Biochemist: The target is mitochondrial ATP synthase regulatory component factor B, from Hymenoptera.

Target sequence: MFKQVLNGRLIASVGHEKTLSRRPLFYWLTVIFNRVDSERIKEVGPDRACAEWLLKNGAYVKWQNSSEYLTDYNFLLEEKGTKYIQAVKAVDAGITYVGFPYFDGCKHIEKVKLIDCRYICNTAMHMLSYLKDSLKHLEVIGCASVTDEGLSSLKNLKNLKILKLGEMPYLQNPDAIKKELTECLPNTEIEMK

Starting minibinder: LLNGNFSEADEAAVLAAIRRHERRKFKGDGSVSKKHLKNFLKMMLDVVEEDYEPVASSEDADSEENQEILFEQRVAIKVLRRRIRELSQ

Modelled complex:
């Protein structure tokens, strides 16, 4: 397992992130790409600003009433009219908790998939609460920086219908967390591998 | 922000980080034009240059972590300028 330092420079970037147990080289650059631009949110609205953030970092969005994910950032810049994000799919995307406040004000996001996203941490799990009123389907697979504490925060997402979790090798007691989530979310179908 | 002499290993590490962001930015695109890539790199350069001074003038600029960030930023500025220049030819 090698998240090896390049030239001995595995950097614990304290000033730019909250808690990754092993920080990638040049993580500060990723943080910059996630900073919230409040002026942009005022200019184009929360859903458009959120979509720009997601696509810029390699995640995809699906608009309400659309059958397909938008995958090309340049096409986003050409779209007209007010649109609302219904689903987010992030596979090996560069999103971090720093950008999660872009979800604030997005009232229609029903589905989020986070797959193999190396910068997603416990704080990001907690911040999914921005979406608690609309989120019905959540997948968190292969996000290795997430631990038991992060998963425990998902108990507050009371509207979830489907929760899929897996491939998080640093969970200390996965059976206890599954039991807690099942008790707190009795109407949610929970799959945890 | 000066033209420093950095090791090949340091420049390669920074180039790899820059290319990772390029790949994420354009991963869903059908094709990537030289113009779009150059504009993305110019935006990245502008952000790194603006971010350098606050770190360099902070009260804890001398900390090991901030000195490592400043070093990485200086290498990134050099590598970004070189890539942009190459795409302009």
């Amino acid at each position: 397992m090698f998240k090896q330092v390049l030239n001995g420079r595995l950097i614990a970037s304290v000033g730019h992130e909250k808690t990754l147990s092993r920080r990638p080289l040049f993580y500060w650059l990723t943080v910059i790409f996630n900073r919230v631009d409040s002026e942009r949110i005022k200019e184009v609205g929360p859903d458009r600003a959120c979509a720009e953030w997601l696509l810029k970092n390699g995640a995809y969005v699906k608009w309400q009433n659309s059958s397909e994910y938008l995958t090309d950032y340049n096409f986003l810049l050409e779209e007209k009219g007010t649109k609302y994000i219904q689903a987010v799919k992030a596979v090996d995307a560069g999103i971090t908790y720093v950008g999660f406040p872009y979800f604030d004000g997005c009232k229609h996001i029903e589905k989020v998939k986070l797959i193999d996203c190396r910068y997603i941490c416990n704080t990001a799990m907690h911040m999914l609460s921005y979406l608690k009123d609309s989120l019905k389907h959540l997948e968190v697979i292969g996000c290795a920086s997430v631990t038991d504490e992060g998963l425990s925060s998902l108990k507050n997402l009371k509207n979830l219908k489907i929760l899929k979790l897996g491939e998080m090798p640093y969970l200390q007691n996965p059976d206890a967390i599954k039991k807690e989530l099942t008790e707190c979310l009795p109407n949610t179908e929970i799959e945890m591998k | 922000l000066l033209n420093g002499n950095f090791s090949e290993a340091d420049e390669a590490a920074v180039l790899a980080a820059i290319r990772r962001h390029e790949r994420r930015k354009f991963k869903g695109d059908g094709s990537v034009s030289k113009k779009h890539l150059k504009n993305f790199l110019k935006m990245m350069l502008d952000v790194v240059e603006e971010d350098y001074e606050p770190v360099a003038s902070s009260e804890d600029a001398d900390s090991e972590e901030n000195q490592e960030i400043l070093f990485e930023q200086r290498v990134a500025i050099k590598v970004l300028r070189r890539r942009i220049r190459e795409l302009s030819q």

Structural biologist: Every structure and effect discussed here is computed, not measured.

Biochemist: F40S in the binder: keep or toss?

Structural biologist: Toss; predicted binding worsens, so the starting design remains our template. F40, in helix 2, rests against target F33. Small, polar serine probably cannot replace that aromatic packing, and the variant has no reliable placement on the target.

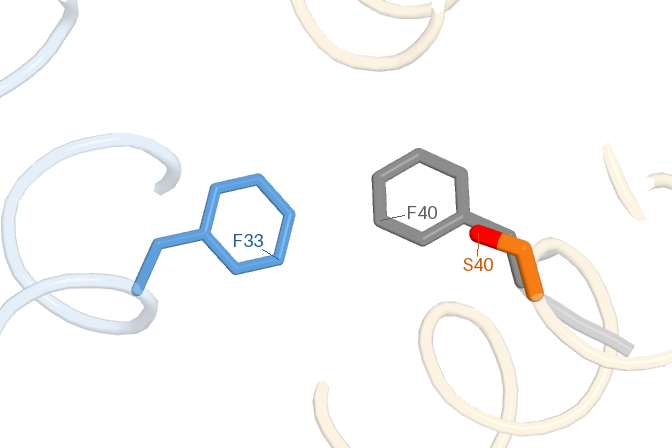
F40S beside target F33, with the old side chain gray, the new one orange and target residues blue. Here and below, any dashes link polar atoms that lie close in one sampled model; only those that persist from model to model count as bonds in the text.

Biochemist: If E72K is made, would you expect a stronger or weaker binder?

Structural biologist: Weaker. E72, in helix 3, lies against target F26 and W28 and hydrogen-bonds to W28. Lysine reverses the charge and cannot accept that bond, a plausible cause, though the resulting pose is uncertain.

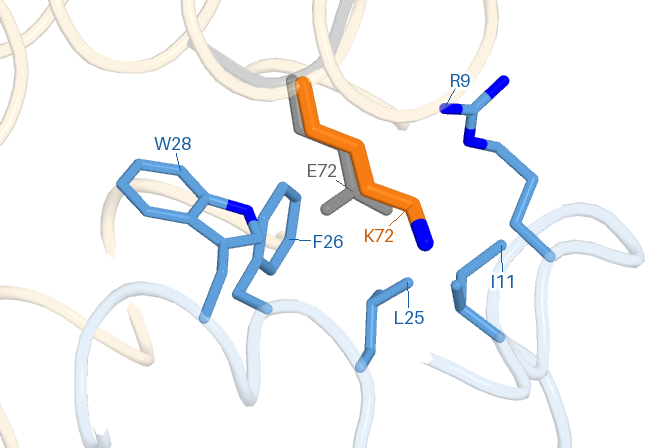
E72K with target R9, F26 and W28.

Biochemist: Is the D29S/F40M variant stronger or weaker than the template?

Structural biologist: Weaker, by prediction. Loop residue D29 hydrogen-bonds to target N74 but sits against the similarly charged target D72, while F40 covers target F33. With two swaps and no dependable pose, neither can take the blame.

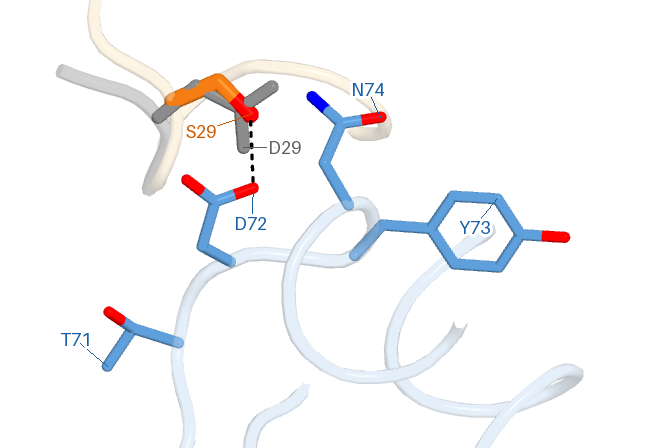
D29S with target D72, Y73 and N74.

Biochemist: Compared with the template, does R24S improve binding?

Structural biologist: No, predicted binding declines sharply. R24, in helix 1, forms a salt bridge with target D92, hydrogen-bonds to its backbone and leans on target A93 and G94. Serine is probably too short to do this, and no convincing pose emerges.

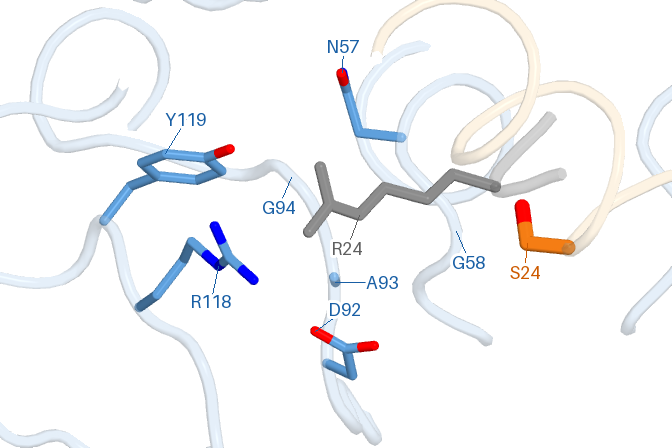
R24S with target D92, A93 and G94.

Biochemist: P54R: keep or toss?

Structural biologist: Keep; modelled binding improves, making this the template. P54, in helix 2, has no stable contact. The pose shifts and arginine lands near target R35, a like charge, so contacts don't explain the gain. Removing proline may help the helix.

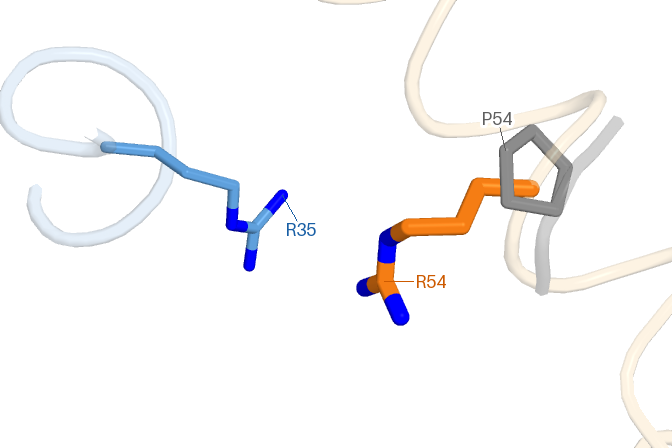
P54R with target R35.

Biochemist: If D29S is made alone, would you call the result stronger or weaker?

Structural biologist: Stronger, as computed, and it carries forward. In the shifted pose D29 lacks a consistent partner, while serine just grazes target D72. Shedding negative charge near that aspartate may help. This casts suspicion on F40M in the earlier pair, although the templates differ.

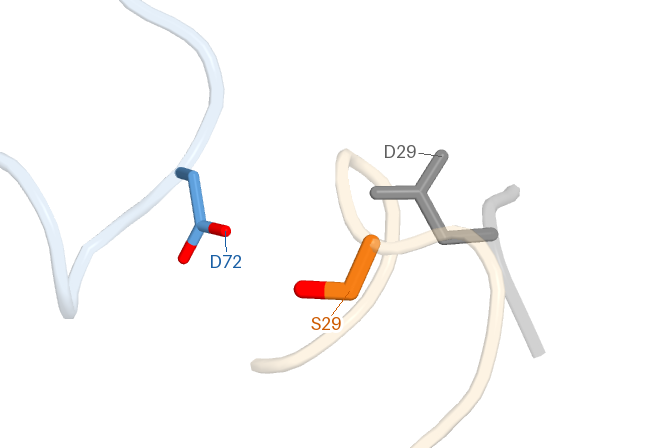
D29S with target D72.

Biochemist: Is the D10Y variant a stronger or weaker binder than the template?

Structural biologist: Weaker, in the prediction. D10, in helix 1, only brushes target R9, whereas tyrosine settles against target F26. That looks favorable, so the contacts leave the decline unexplained.

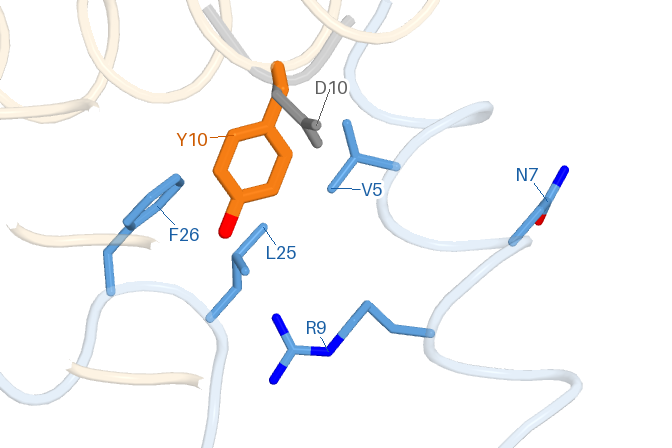
D10Y with target R9, L25 and F26.

Biochemist: Does R54E/E72Y improve on the template?

Structural biologist: No, predicted binding is on a par, and the template stays. E54 removes the like-charge pairing with target R35 but finds no lasting partner. Y72 keeps packing against target F26 and W28 and adds L25, but gives up E72's hydrogen bond to W28 and its salt bridge, in this pose, with target R9. Binder A76 also leaves W28. Gains and losses may cancel.

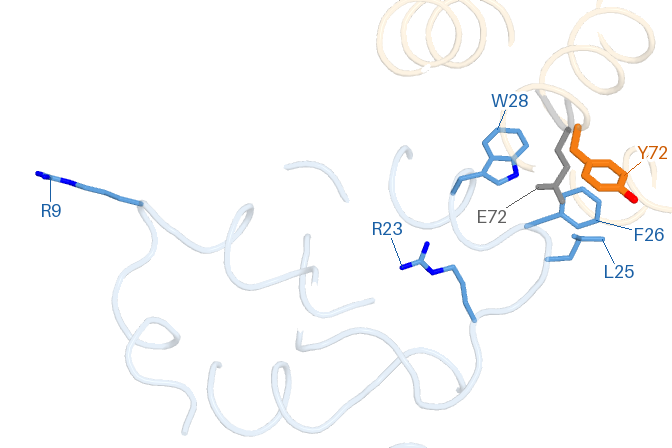
E72Y with target R9, L25, F26 and W28.

Biochemist: A17L/E68D: keep or toss?

Structural biologist: Toss; computed binding worsens greatly. In helix 1, L17 reaches target L29 as well as F26, but binder A13 loses F26 and binder H21 loses target T30. In helix 3, position 68 switches its salt bridge from target R22 to R23, and E72 gains a bond to the target F26 backbone. Leucine may wedge the surfaces apart, but its effect isn't isolated.

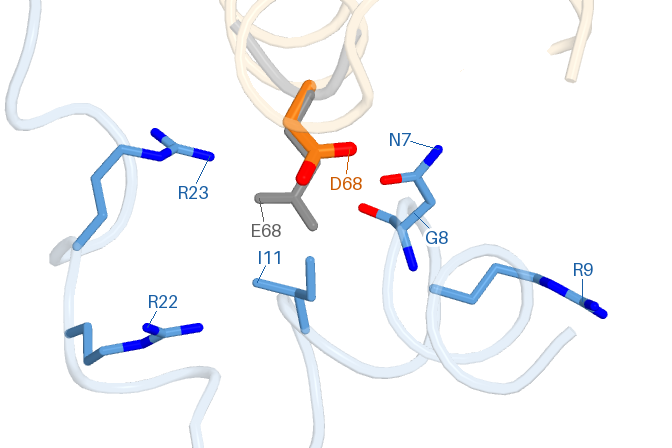
E68D with target R22 and R23.

Biochemist: With R24K, would you expect a stronger or weaker binder?

Structural biologist: Weaker. Lysine retains the bonds to target D92 and the packing against A93 and G94, and even avoids target R118's positive charge, so the contacts offer no clear reason. Arginine's broad, flat tip may simply fit better.

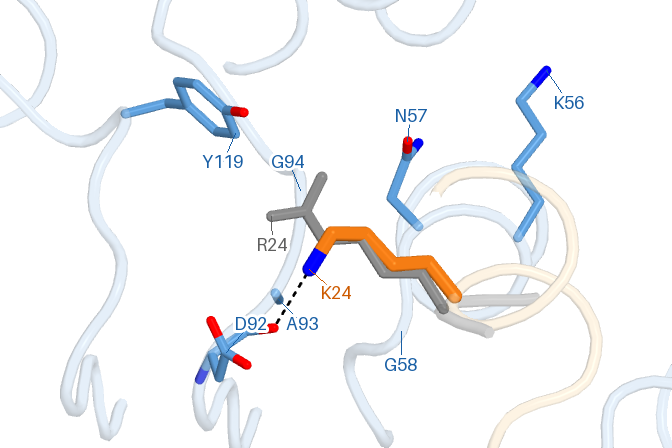
R24K with target D92, A93 and G94.

Biochemist: Is F40A/F71V stronger or weaker than the template?

Structural biologist: Far weaker, as modelled. F40 meets target F33, and F71, in helix 3, meets target R9; neither smaller replacement holds a contact. The binder shifts, its A17 leaving target F26 and its H21 leaving target L29 and T30. Losing either ring could contribute.

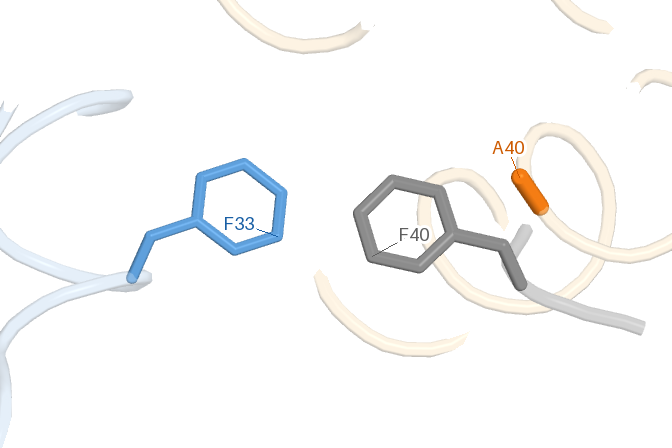
F40A with target F33.

Biochemist: Against the template, does V14L bind better?

Structural biologist: No, predicted binding falls steeply. Both side chains touch target F26 from helix 1, but with leucine, binder F6 joins that ring and binder A17 loses it. The extra bulk probably disturbs a snug fit.

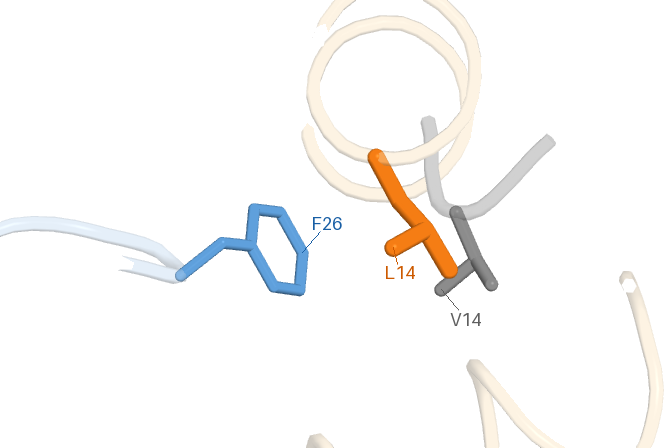
V14L with target F26.

Biochemist: E72R: keep or toss, binding-wise?

Structural biologist: Toss; binding is predicted to be much worse. Arginine lies against target L25 and W28, losing the F26 contact, the W28 hydrogen bond and the R9 salt bridge. The binder moves, its H21 and M43 reaching target K56 while R24 loses its bridge to target D92. As with lysine, positive charge seems unwelcome here.

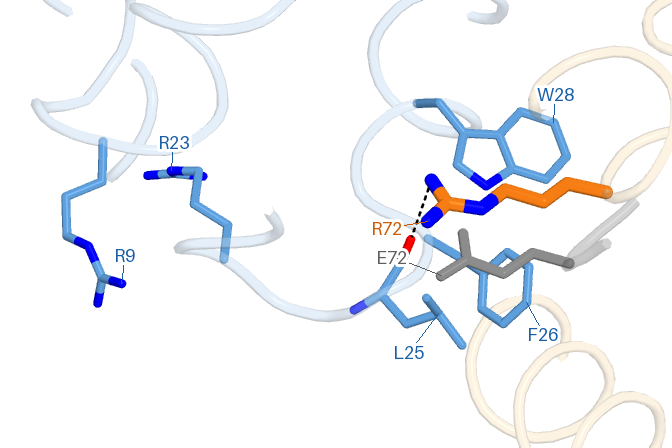
E72R with target R9, L25, F26 and W28.

Biochemist: If K27R/V47L is made, is the result stronger or weaker?

Structural biologist: Stronger, by prediction, so both join the template. In helix 1, R27 keeps lysine's hydrogen bonds to the target backbone at G58 and V91 and adds D92, though packing against G58 and Y60 lapses. In helix 2, L47 extends from target I32 to F33. Binder H21 loses target T30. Either swap, or both, could supply the gain.

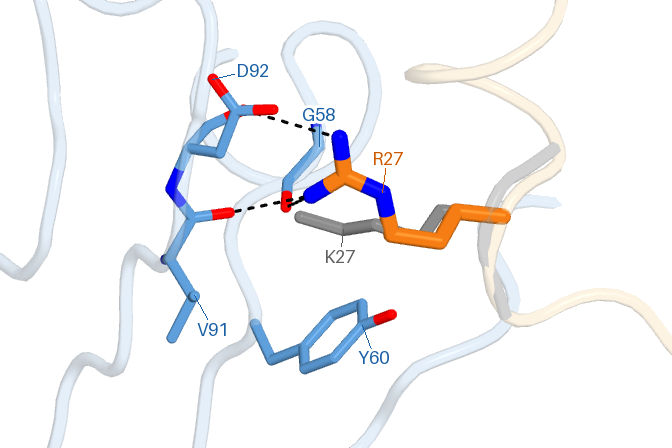
K27R with target G58, Y60, V91 and D92.

Biochemist: Is the M44Q/A76Q variant stronger or weaker than the template?

Structural biologist: Much weaker, as computed, with no trustworthy pose. M44, in helix 2, nestles against target L29 and F33, and A76, in helix 3, against target W28. Polar amides probably suit this greasy surface poorly, though their effects can't be separated.

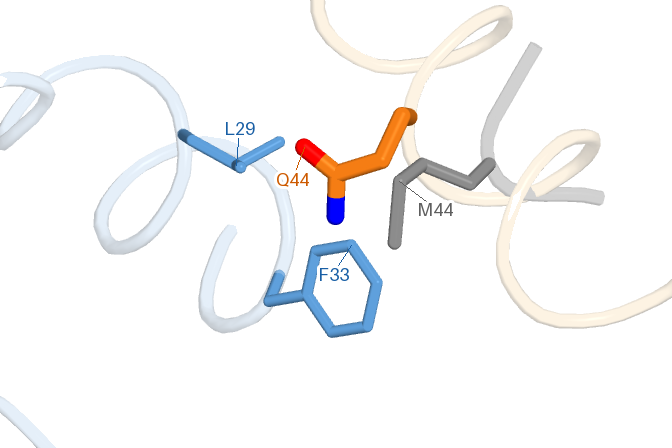
M44Q with target L29 and F33.

Biochemist: Does A17W improve binding over the template?

Structural biologist: No, modelled binding drops a long way. Tryptophan contacts target L29 instead of F26, and the pose changes: binder A13 loses F26, and binder H21 and M44 lose L29. Together with the leucine variant, this suggests little room at position 17.

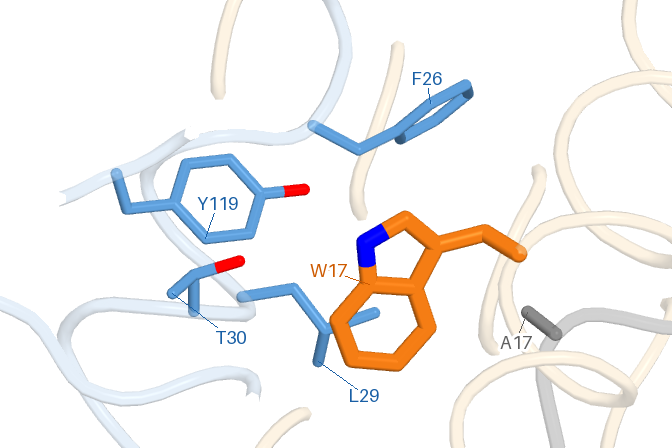
A17W with target F26, L29 and T30.

Biochemist: K25A: keep or toss?

Structural biologist: Keep; predicted binding improves. Alanine, in helix 1, still touches target K56 and Y73. Binder F26 now reaches target Y73 and N74, and binder H36 hydrogen-bonds to target E78, although R24 lets go of target D92 and A93. Trimming a long, positive side chain beside K56 may let this edge settle closer.

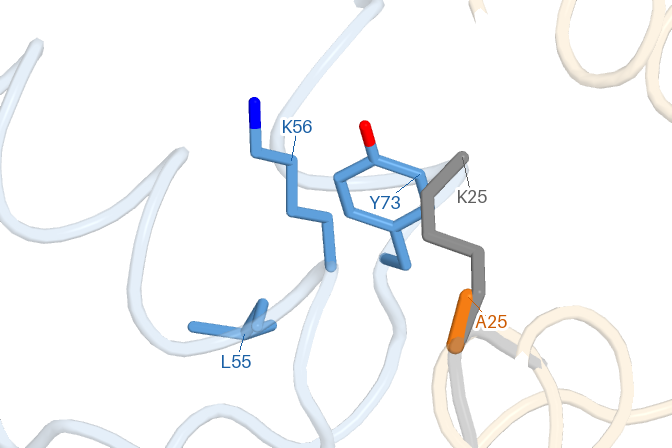
K25A with target L55, K56 and Y73.

Biochemist: Which design ranks highest overall?

Structural biologist: The one carrying K25A/K27R/D29S/V47L/P54R, which has a confidently modelled interface and is predicted to bind far better than the start.

Its sequence: LLNGNFSEADEAAVLAAIRRHERRAFRGSGSVSKKHLKNFLKMMLDLVEEDYERVASSEDADSEENQEILFEQRVAIKVLRRRIRELSQ

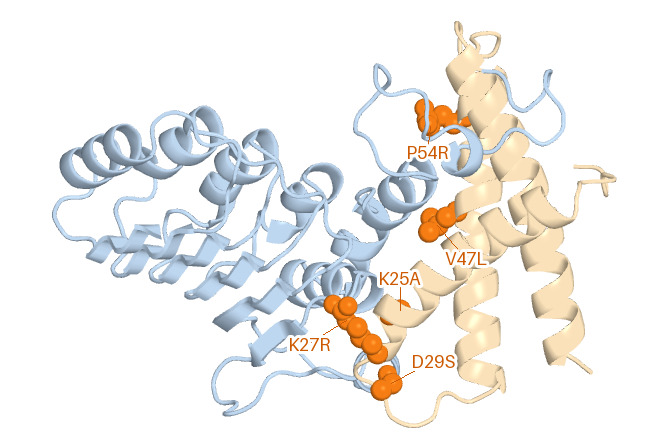
The whole final complex, with the target pale blue, the binder pale orange and side chains that differ from the start as orange spheres.

Biochemist: What does this target want from a binder?

Structural biologist: The predictions favor close, mostly nonpolar cover over target F26, W28, L29, I32 and F33. That means small binder residues A13, V14 and A17 around F26, and larger hydrophobic ones, F40, M44 and L47, around F33. At binder position 72, glutamate hydrogen-bonds to target W28, though tyrosine is tolerated alongside R54E.

On the polar side, they favor arginine at binder position 24, even though its salt bridge appears dispensable, and arginine at 27 bonding to the target backbone, a swap assessed only with V47L. They also prefer alanine at 25 beside target K56, serine at 29 beside target D72, and arginine over proline at 54.

They argue against extra bulk at binder positions 14 and 17, tyrosine at 10, positive charge at 72, losing the ring at 40, and paired glutamines at 44 and 76.